Side-chain replacements in a minibinder for a CHC2-type zinc finger protein

The target is a CHC2-type zinc finger domain-containing protein from Lachnospiraceae, possibly just one domain of it, and the binder has 69 residues. Every structure and outcome here is a prediction, and none rests on a binding measurement.

Target sequence: MWKDNDDKIMGILDSIETQNKGCFPVVCPICGEKDGHLYFHRNRDGDEKGSMWVWCGKCYHFAHALCRLPKWWKNLDKINFEELTSYPNHLEENKFCIDEWINKLNALYNH

Starting design: GILSLDERSDIYDEVEVALIKNGIIPPGTKWVIRVLEMDDNDIVFAVYYIKGSGRSRVLKMDRRKGELQ

Backbone model:
């Protein structure tokens, strides 16, 4: 069962601002397992705004938030808006592809 | 529920305007807004500043006035 009442899970989001710490999956700040994940979804092409999710696949803590996205973010084509809710169910099902994608984008941004 | 894309963008803008009006967080900062509760009158939300400060602030805004309470 997903749990959304712990601010500590937001620490996963800090990984995008630091070098080398954007290698997903990251260590979950709550349970310590290396199963922390991050995904953004831009509302539409060219929009600065969208949503983000952080979650751990082991302890099921998560958060969903509204934000301005990193300028380098591109939605993963496999993820459709219609499949997204505030809960990270669909994202967790695709976490390998999401981690691979964000790691690729991070590498390009740091190039 | 599920908010539409337009609703998500509108809510973000409502909250951002109210925060800036109250001097809580400077414009253009890297922050995220987690909606905790919402109805036609009020939004209760947490603001998280990216990297290192580590603290959410829980705030409530009056949607009719566009003001923090």
């Amino acid at each position: 069962m997903w749990k959304d009442n712990d601010d500590k899970i937001m620490g996963i989001l800090d990984s995008i601002e630091t070098q080398n710490k954007g290698c997903f999956p990251v260590v979950c700040p709550i349970c310590g397992e290396k199963d922390g994940h991050l995904y953004f979804h831009r509302n539409r092409d060219g929009d600065e705004k969208g949503s983000m999710w952080v979650w751990c696949g082991k302890c099921y803590h998560f958060a969903h938030a509204l934000c301005r996205l990193p300028k380098w973010w591109k939605n993963l084509d496999k993820i459709n808006f219609e499949e997204l809710t505030s809960y990270p169910n669909h994202l967790e099902e695709n976490k390998f592809c999401i981690d691979e994608w964000i790691n690729k984008l991070n590498a390009l941004y740091n190039h | 529920g599920i908010l539409s894309l337009d609703e998500r963008s509108d809510i973000y803008d409502e909250v951002e305007v109210a925060l800036i009006k109250n001097g809580i967080i400077p414009p253009g900062t890297k922050w995220v807004i987690r909606v905790l509760e919402m109805d036609d009158n009020d939004i209760v939300f947490a603001v998280y500043y990216i990297k290192g400060s580590g603290r959410s602030r829980v705030l409530k805004m009056d949607r009719r006035k566009g003001e923090l309470q």

The binder's first helix lies across target K49, L66, C67 and R68, and one end reaches target N43 and F81. Its first strand pairs with the target backbone at L66, while its second strand and the following loop meet a target helix carrying M10, L13 and D14. Each candidate is made from, and compared with, the parent sequence, meaning the best design so far. Replacements are always in the binder.

Problem. What follows from L to E at position 5 in the first helix, K to I at position 30 in a loop, and I to L at position 50 in the second strand?

Solution. The candidate is predicted to bind more weakly and is dropped. Binder E5 keeps the contacts with target N43 and F81 and adds a hydrogen bond to H41. Binder I30 only grazes the target, and L50 still meets target L13 and E17. Binder K51 loses its backbone hydrogen bond to target D14, but no single replacement can be blamed.

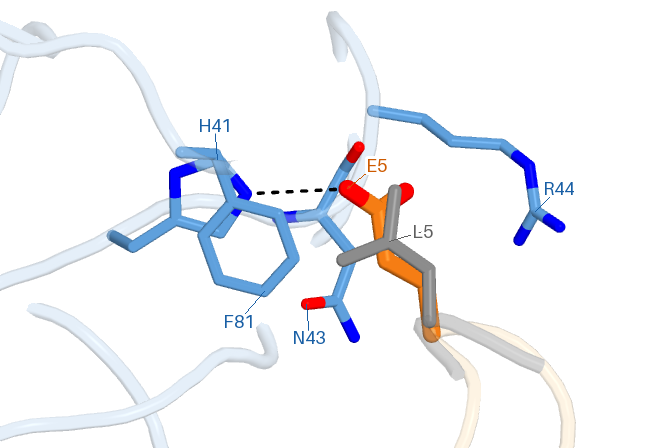
L to E at position 5 near target H41, N43 and F81, with the old side chain gray, the new one orange and target residues blue. Dashes in these pictures mark polar contacts in a single prediction; the text goes by what most predictions agree on, which may be fewer bonds.

Problem. How does the design fare with L to V at position 3, together with D to E at position 13 and E to L at position 16 in the first helix?

Solution. Predicted binding is greatly reduced, and no reliable pose emerges. In the parent sequence, binder L3 hardly reaches the target, whereas D13 and E16 form salt bridges with target K49 and R68. Leucine cannot form such a bridge, a plausible cost, though the replacements are not separated.

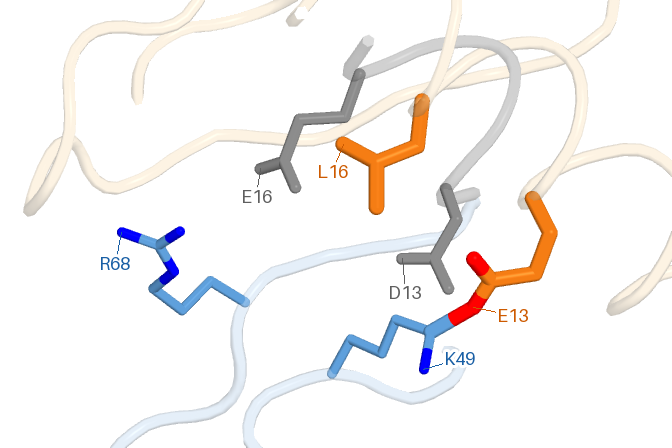
D to E at position 13 and E to L at position 16, with target K49 and R68.

Problem. What does L to F at position 5 do alone?

Solution. It is predicted to weaken binding. The ring touches target N43 and F81, as leucine does, and also R44, while binder K51 again loses its bond to target D14. Extra contact at this end of the helix need not mean a better fit.

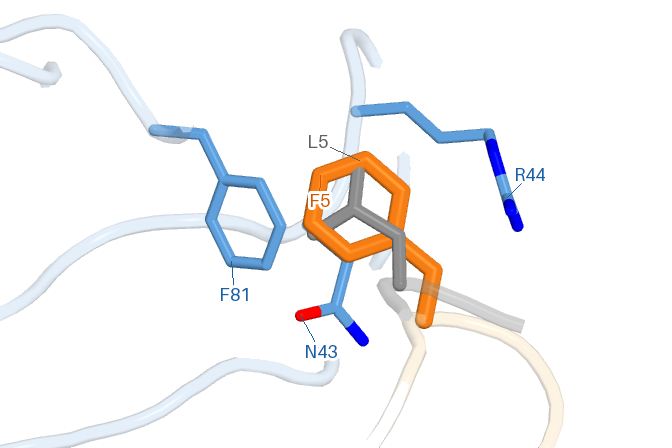
L to F at position 5, with target N43, R44 and F81.

Problem. What is the effect of I to W at position 33, in the first strand?

Solution. The candidate is predicted to bind much more weakly, with no dependable placement. Binder I33 makes a backbone hydrogen bond with target L66. Isoleucine's branched side chain favors strands, and the bulky indole may disturb this pairing.

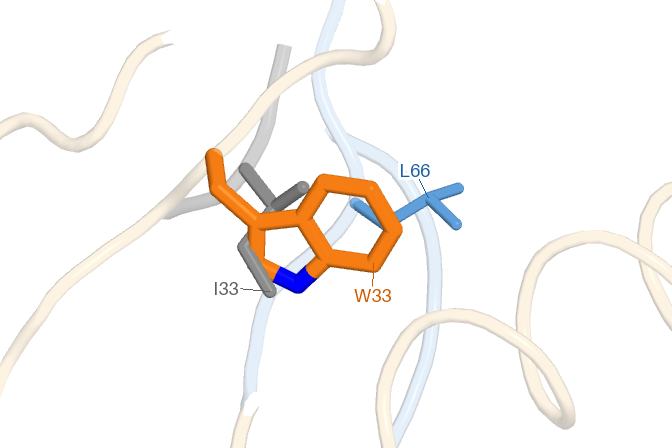
I to W at position 33, beside target L66.

Problem. What happens with Y to R at position 12, in the first helix?

Solution. Predicted binding falls sharply, and the pose becomes uncertain. Binder Y12 rests against target K49, L66, C67 and R68. Arginine removes the ring and brings a positive charge near two others, both likely liabilities.

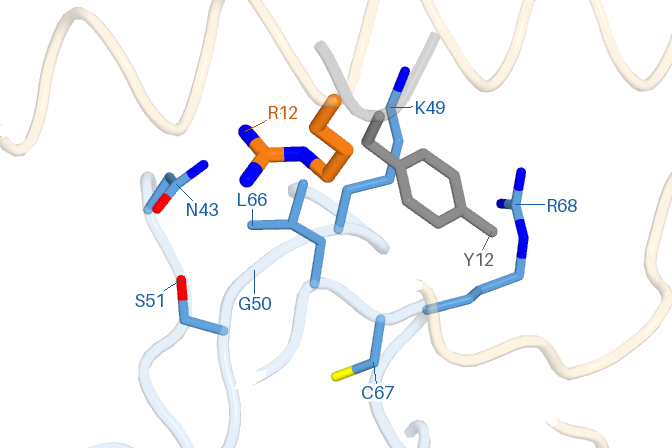
Y to R at position 12, with target K49, L66, C67 and R68.

Problem. How does I to Y at position 33 compare with the parent sequence?

Solution. Predicted binding is reduced, and again no pose can be trusted. Tyrosine costs less than tryptophan, but both results suggest that large rings suit the strand pairing at target L66 poorly.

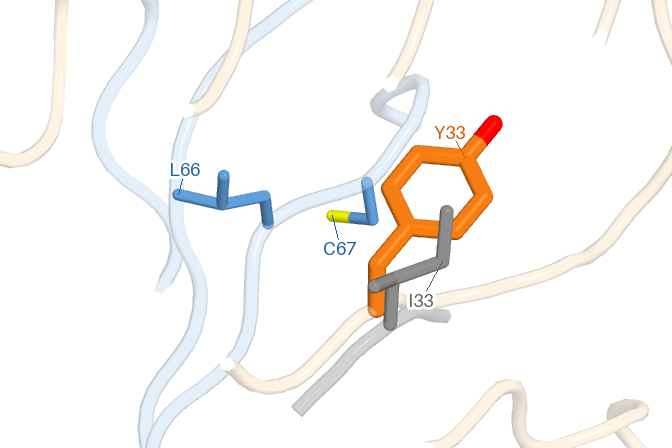
I to Y at position 33, near target L66 and C67.

Problem. What comes of I to V at position 50?

Solution. This candidate is predicted to bind more tightly and becomes the parent sequence. Valine, one carbon smaller, keeps the contacts with target L13 and E17. Binder R34 now touches target A65, and binder S56 gains a backbone hydrogen bond to target D7. The smaller side chain may let the sheet settle closer.

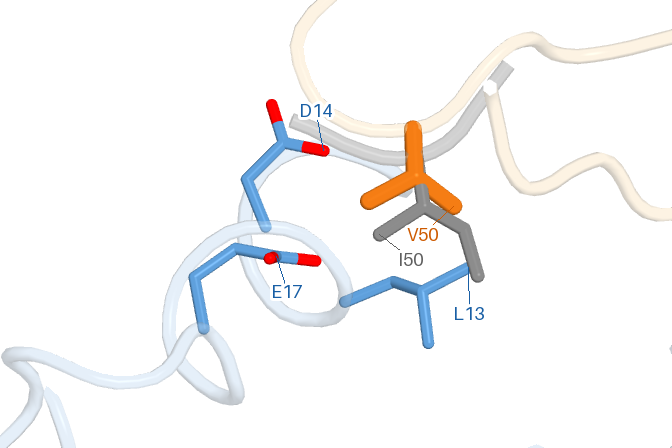
I to V at position 50, with target L13, D14 and E17.

Problem. What about I to F at position 11, in the first helix?

Solution. Much weaker binding is predicted. Both side chains lie against target L66, so the contacts do not explain the loss, though the ring may be too large for the space.

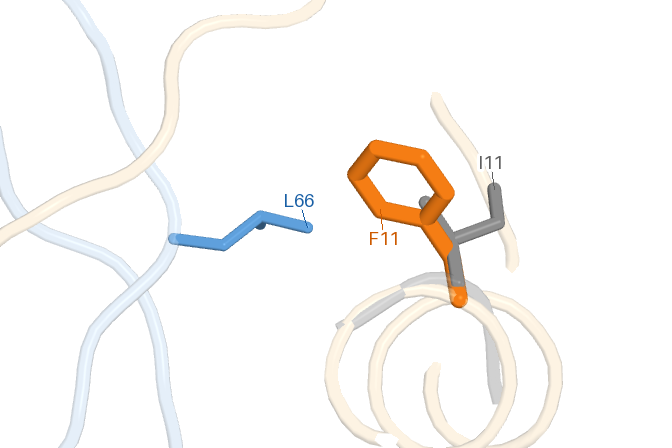
I to F at position 11, against target L66.

Problem. What does Y to F at position 12 do?

Solution. Predicted binding is improved, and the replacement is carried forward. The ring still meets target K49, L66, C67 and R68, and binder I33 now also packs against target L66. The site seems to suit a ring without a hydroxyl, which is costly to bury unless it finds a partner.

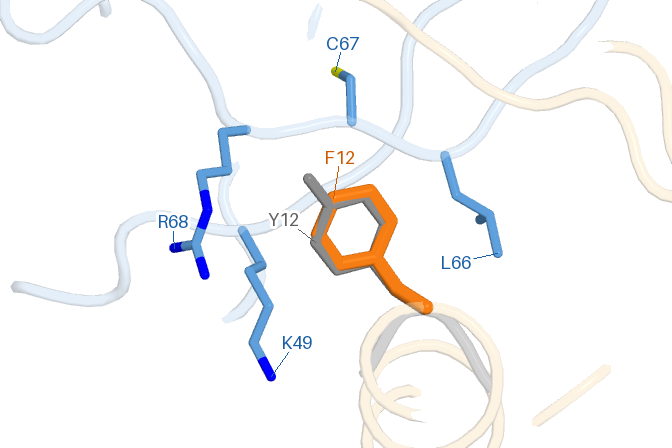
Y to F at position 12, with target K49, L66, C67 and R68.

Problem. What results from K to F at position 30?

Solution. Predicted binding is essentially unchanged, so the parent sequence stays. In it, binder K30 now forms a salt bridge with target E17. Phenylalanine trades this for a largely nonpolar patch of target L13, I16, F40, C67 and P70, apparently an even exchange.

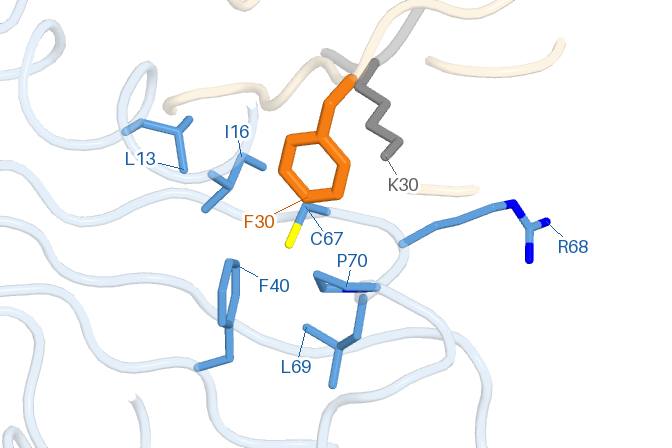
K to F at position 30, with target L13, I16, F40, C67 and P70.

Problem. How does a candidate fare with F to A at position 12, E to V at position 16 and I to E at position 33?

Solution. It is predicted to bind far more weakly and has no convincing pose. The binder gives up its ring, its E16 salt bridge to target R68 and a nonpolar side chain against target L66. Any or all could be responsible.

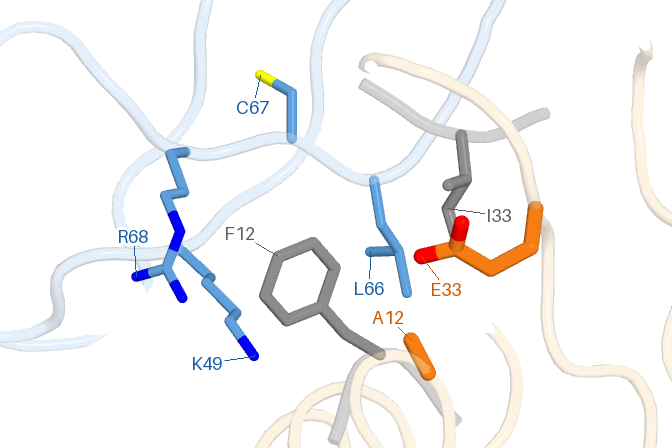
F to A at position 12 and I to E at position 33, with target K49, L66, C67 and R68.

Problem. What is the effect of K to N at position 51, in the loop after the second strand?

Solution. Predicted binding stays about level, and lysine remains. Asparagine keeps the backbone hydrogen bond to target D14 and the packing against D14 and E17. It loses a hydrogen bond to the target E17 backbone, which therefore seems dispensable.

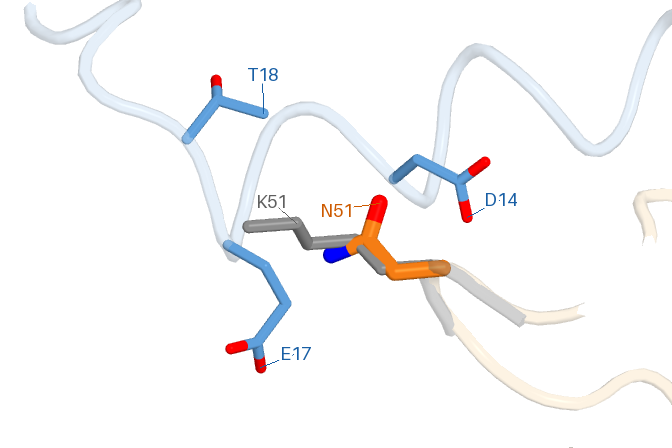
K to N at position 51, with target D14, E17 and T18.

Problem. What follows from F to M at position 12?

Solution. Predicted binding is greatly reduced. Methionine reaches target K49, L66 and C67 but not R68, and binder R34 loses its salt bridge to target D7. Being nonpolar appears insufficient here, as a flexible chain lacks the flat face of a ring.

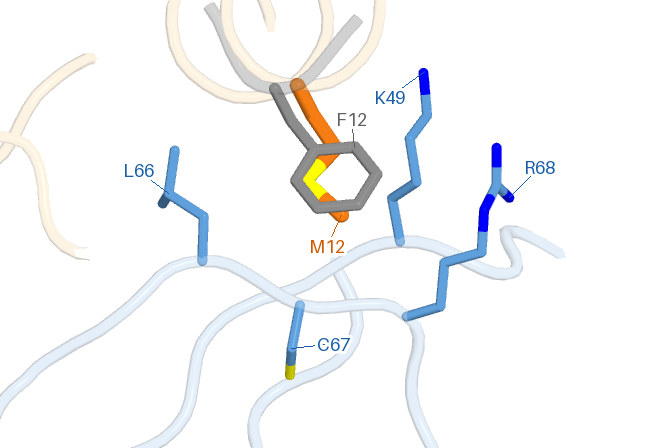
F to M at position 12, with target K49, L66, C67 and R68.

Problem. What happens with R to Q at position 34, in the first strand?

Solution. Little change in binding is predicted, and arginine stays. Glutamine still touches target A65 but has no salt bridge to D7. That bridge seems to add little, so its loss probably does not explain the methionine result.

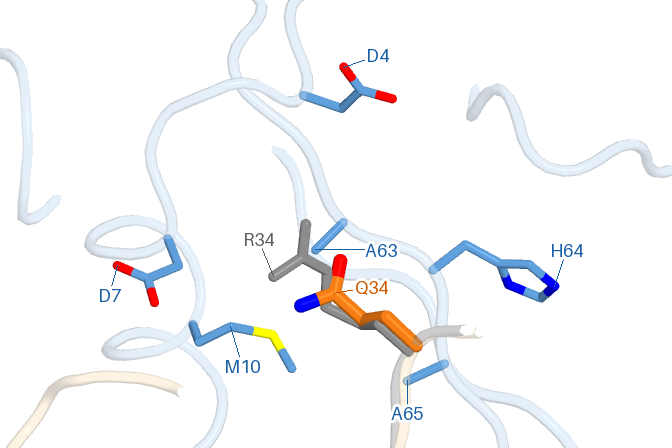
R to Q at position 34, near target D7 and A65.

Problem. What does D to Y at position 13 do?

Solution. The candidate is predicted to bind more weakly. The salt bridge to target K49 disappears, and tyrosine finds no lasting contact. Binder S9 also switches its hydrogen bond from target K49 to N43, so that lysine loses two polar partners, a likely cause.

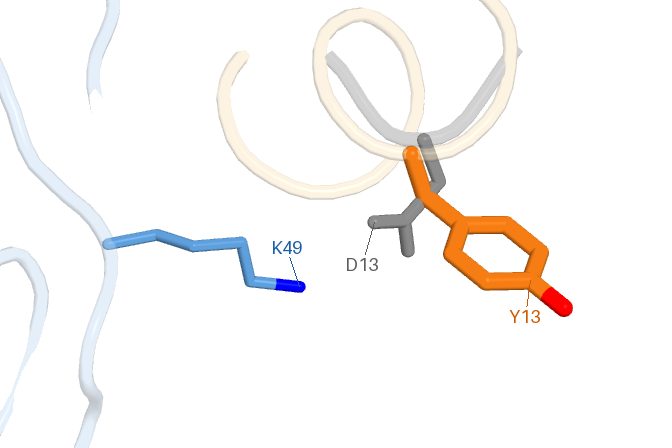
D to Y at position 13, beside target K49.

Problem. What comes of D to V at position 6 in the first helix, K to L at position 30, and Y to H at position 48 in the second strand?

Solution. Predicted binding is about unchanged, and none is kept. The salt bridges from binder D6 and K30 to target R44 and E17 vanish, as does the bond from binder K51 to target D14. Binder L30 picks up target F40 and P70, while H48 preserves tyrosine's contact with target M10 and hydrogen bond to D14. Gains and losses may cancel.

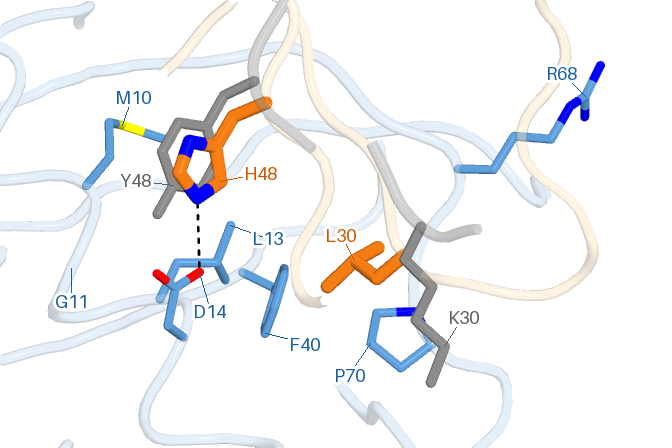
Y to H at position 48 and K to L at position 30, with target M10, D14, F40 and P70.

Problem. How does the design fare with K to Y at position 51?

Solution. Predicted binding is reduced. The backbone hydrogen bond to target D14 survives, but the packing against D14 and E17 does not. Asparagine keeps that packing at no cost, so it probably matters more than lysine's charge.

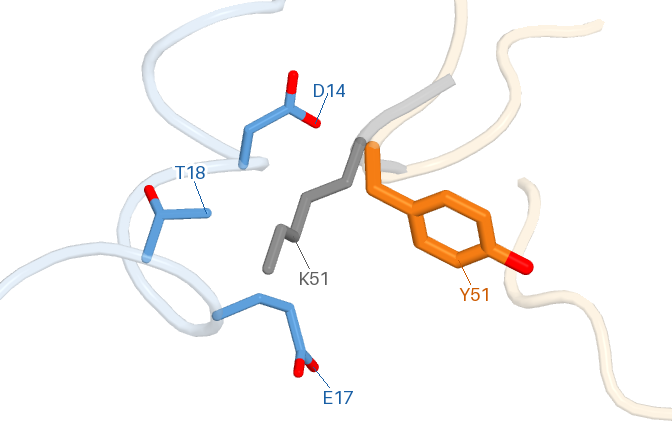
K to Y at position 51, with target D14, E17 and T18.

Problem. What results from K to F at position 30, Y to I at position 48, and G to L at position 66 in the fourth strand?

Solution. The candidate is predicted to bind more tightly, and all three are carried forward. Binder F30 covers target L13, F40, C67 and P70, but neither binder I48 nor binder L66 touches the target steadily. The pose shifts: binder Y49 reaches target M10, and binder D13 gains a salt bridge to target R68 while nearing the like-charged E48. Binder L5 and R8 leave target F81. The benefit may come from this reseating.

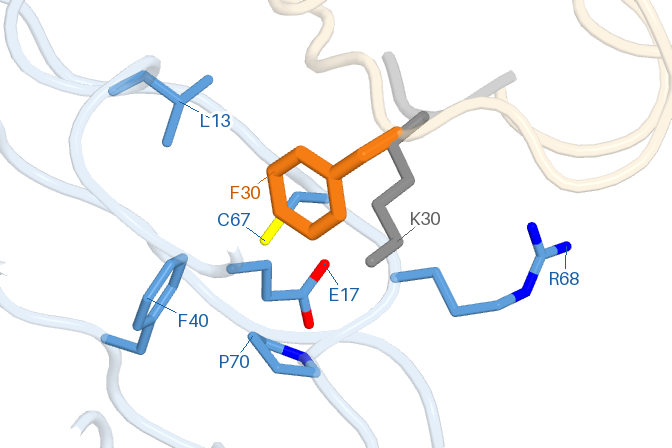
K to F at position 30, with target L13, F40, C67 and P70.

Problem. In this parent sequence, what does F to K at position 30 do?

Solution. Predicted binding is again about unchanged, and phenylalanine stays. Lysine abandons the nonpolar patch and restores the salt bridge to target E17. The preceding gain thus probably comes from position 48, position 66 or both.

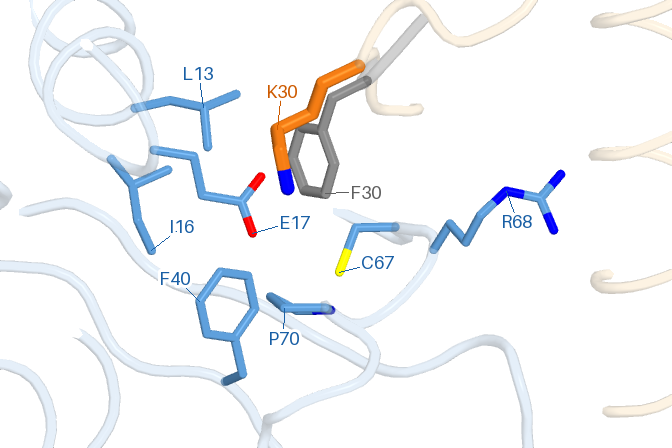
F to K at position 30, with target L13, E17, F40, C67 and P70.

The best design overall carries F12, F30, I48, V50 and L66. It is predicted to bind much more tightly than the starting design, and its interface is modelled with confidence.

Final design: GILSLDERSDIFDEVEVALIKNGIIPPGTFWVIRVLEMDDNDIVFAVIYVKGSGRSRVLKMDRRKLELQ

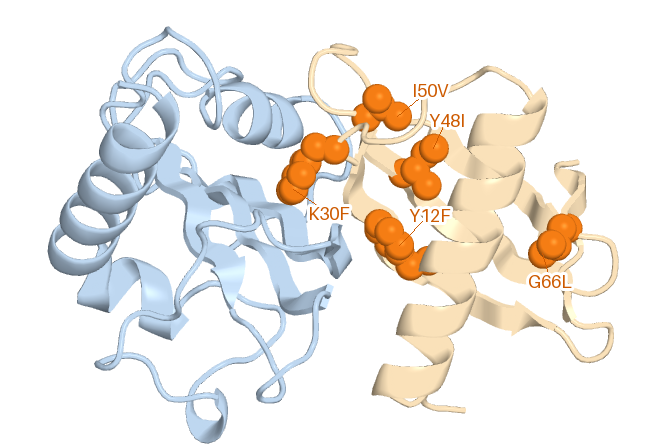
The final complex, with the target pale blue, the binder pale orange and side chains that differ from the start as orange spheres.

The predictions favor an aromatic ring at binder position 12, phenylalanine above tyrosine, against target K49, L66, C67 and R68. They favor acidic partners for target K49 and R68, supplied by binder D13 and E16, although position 16 is never changed alone. Isoleucine suits binder positions 11 and 33 beside target L66, with position 33 also pairing through its backbone.

Toward the target helix, the predictions favor valine at binder position 50 and lysine or asparagine at 51. Binder I48 and L66 are favored together, in a pose where binder Y49 meets target M10, L13 and D14. Binder position 30 accepts lysine or phenylalanine, and 34 accepts arginine or glutamine. The replacements to avoid are arginine or methionine at position 12 and aromatic rings at positions 5, 11, 13, 33 and 51.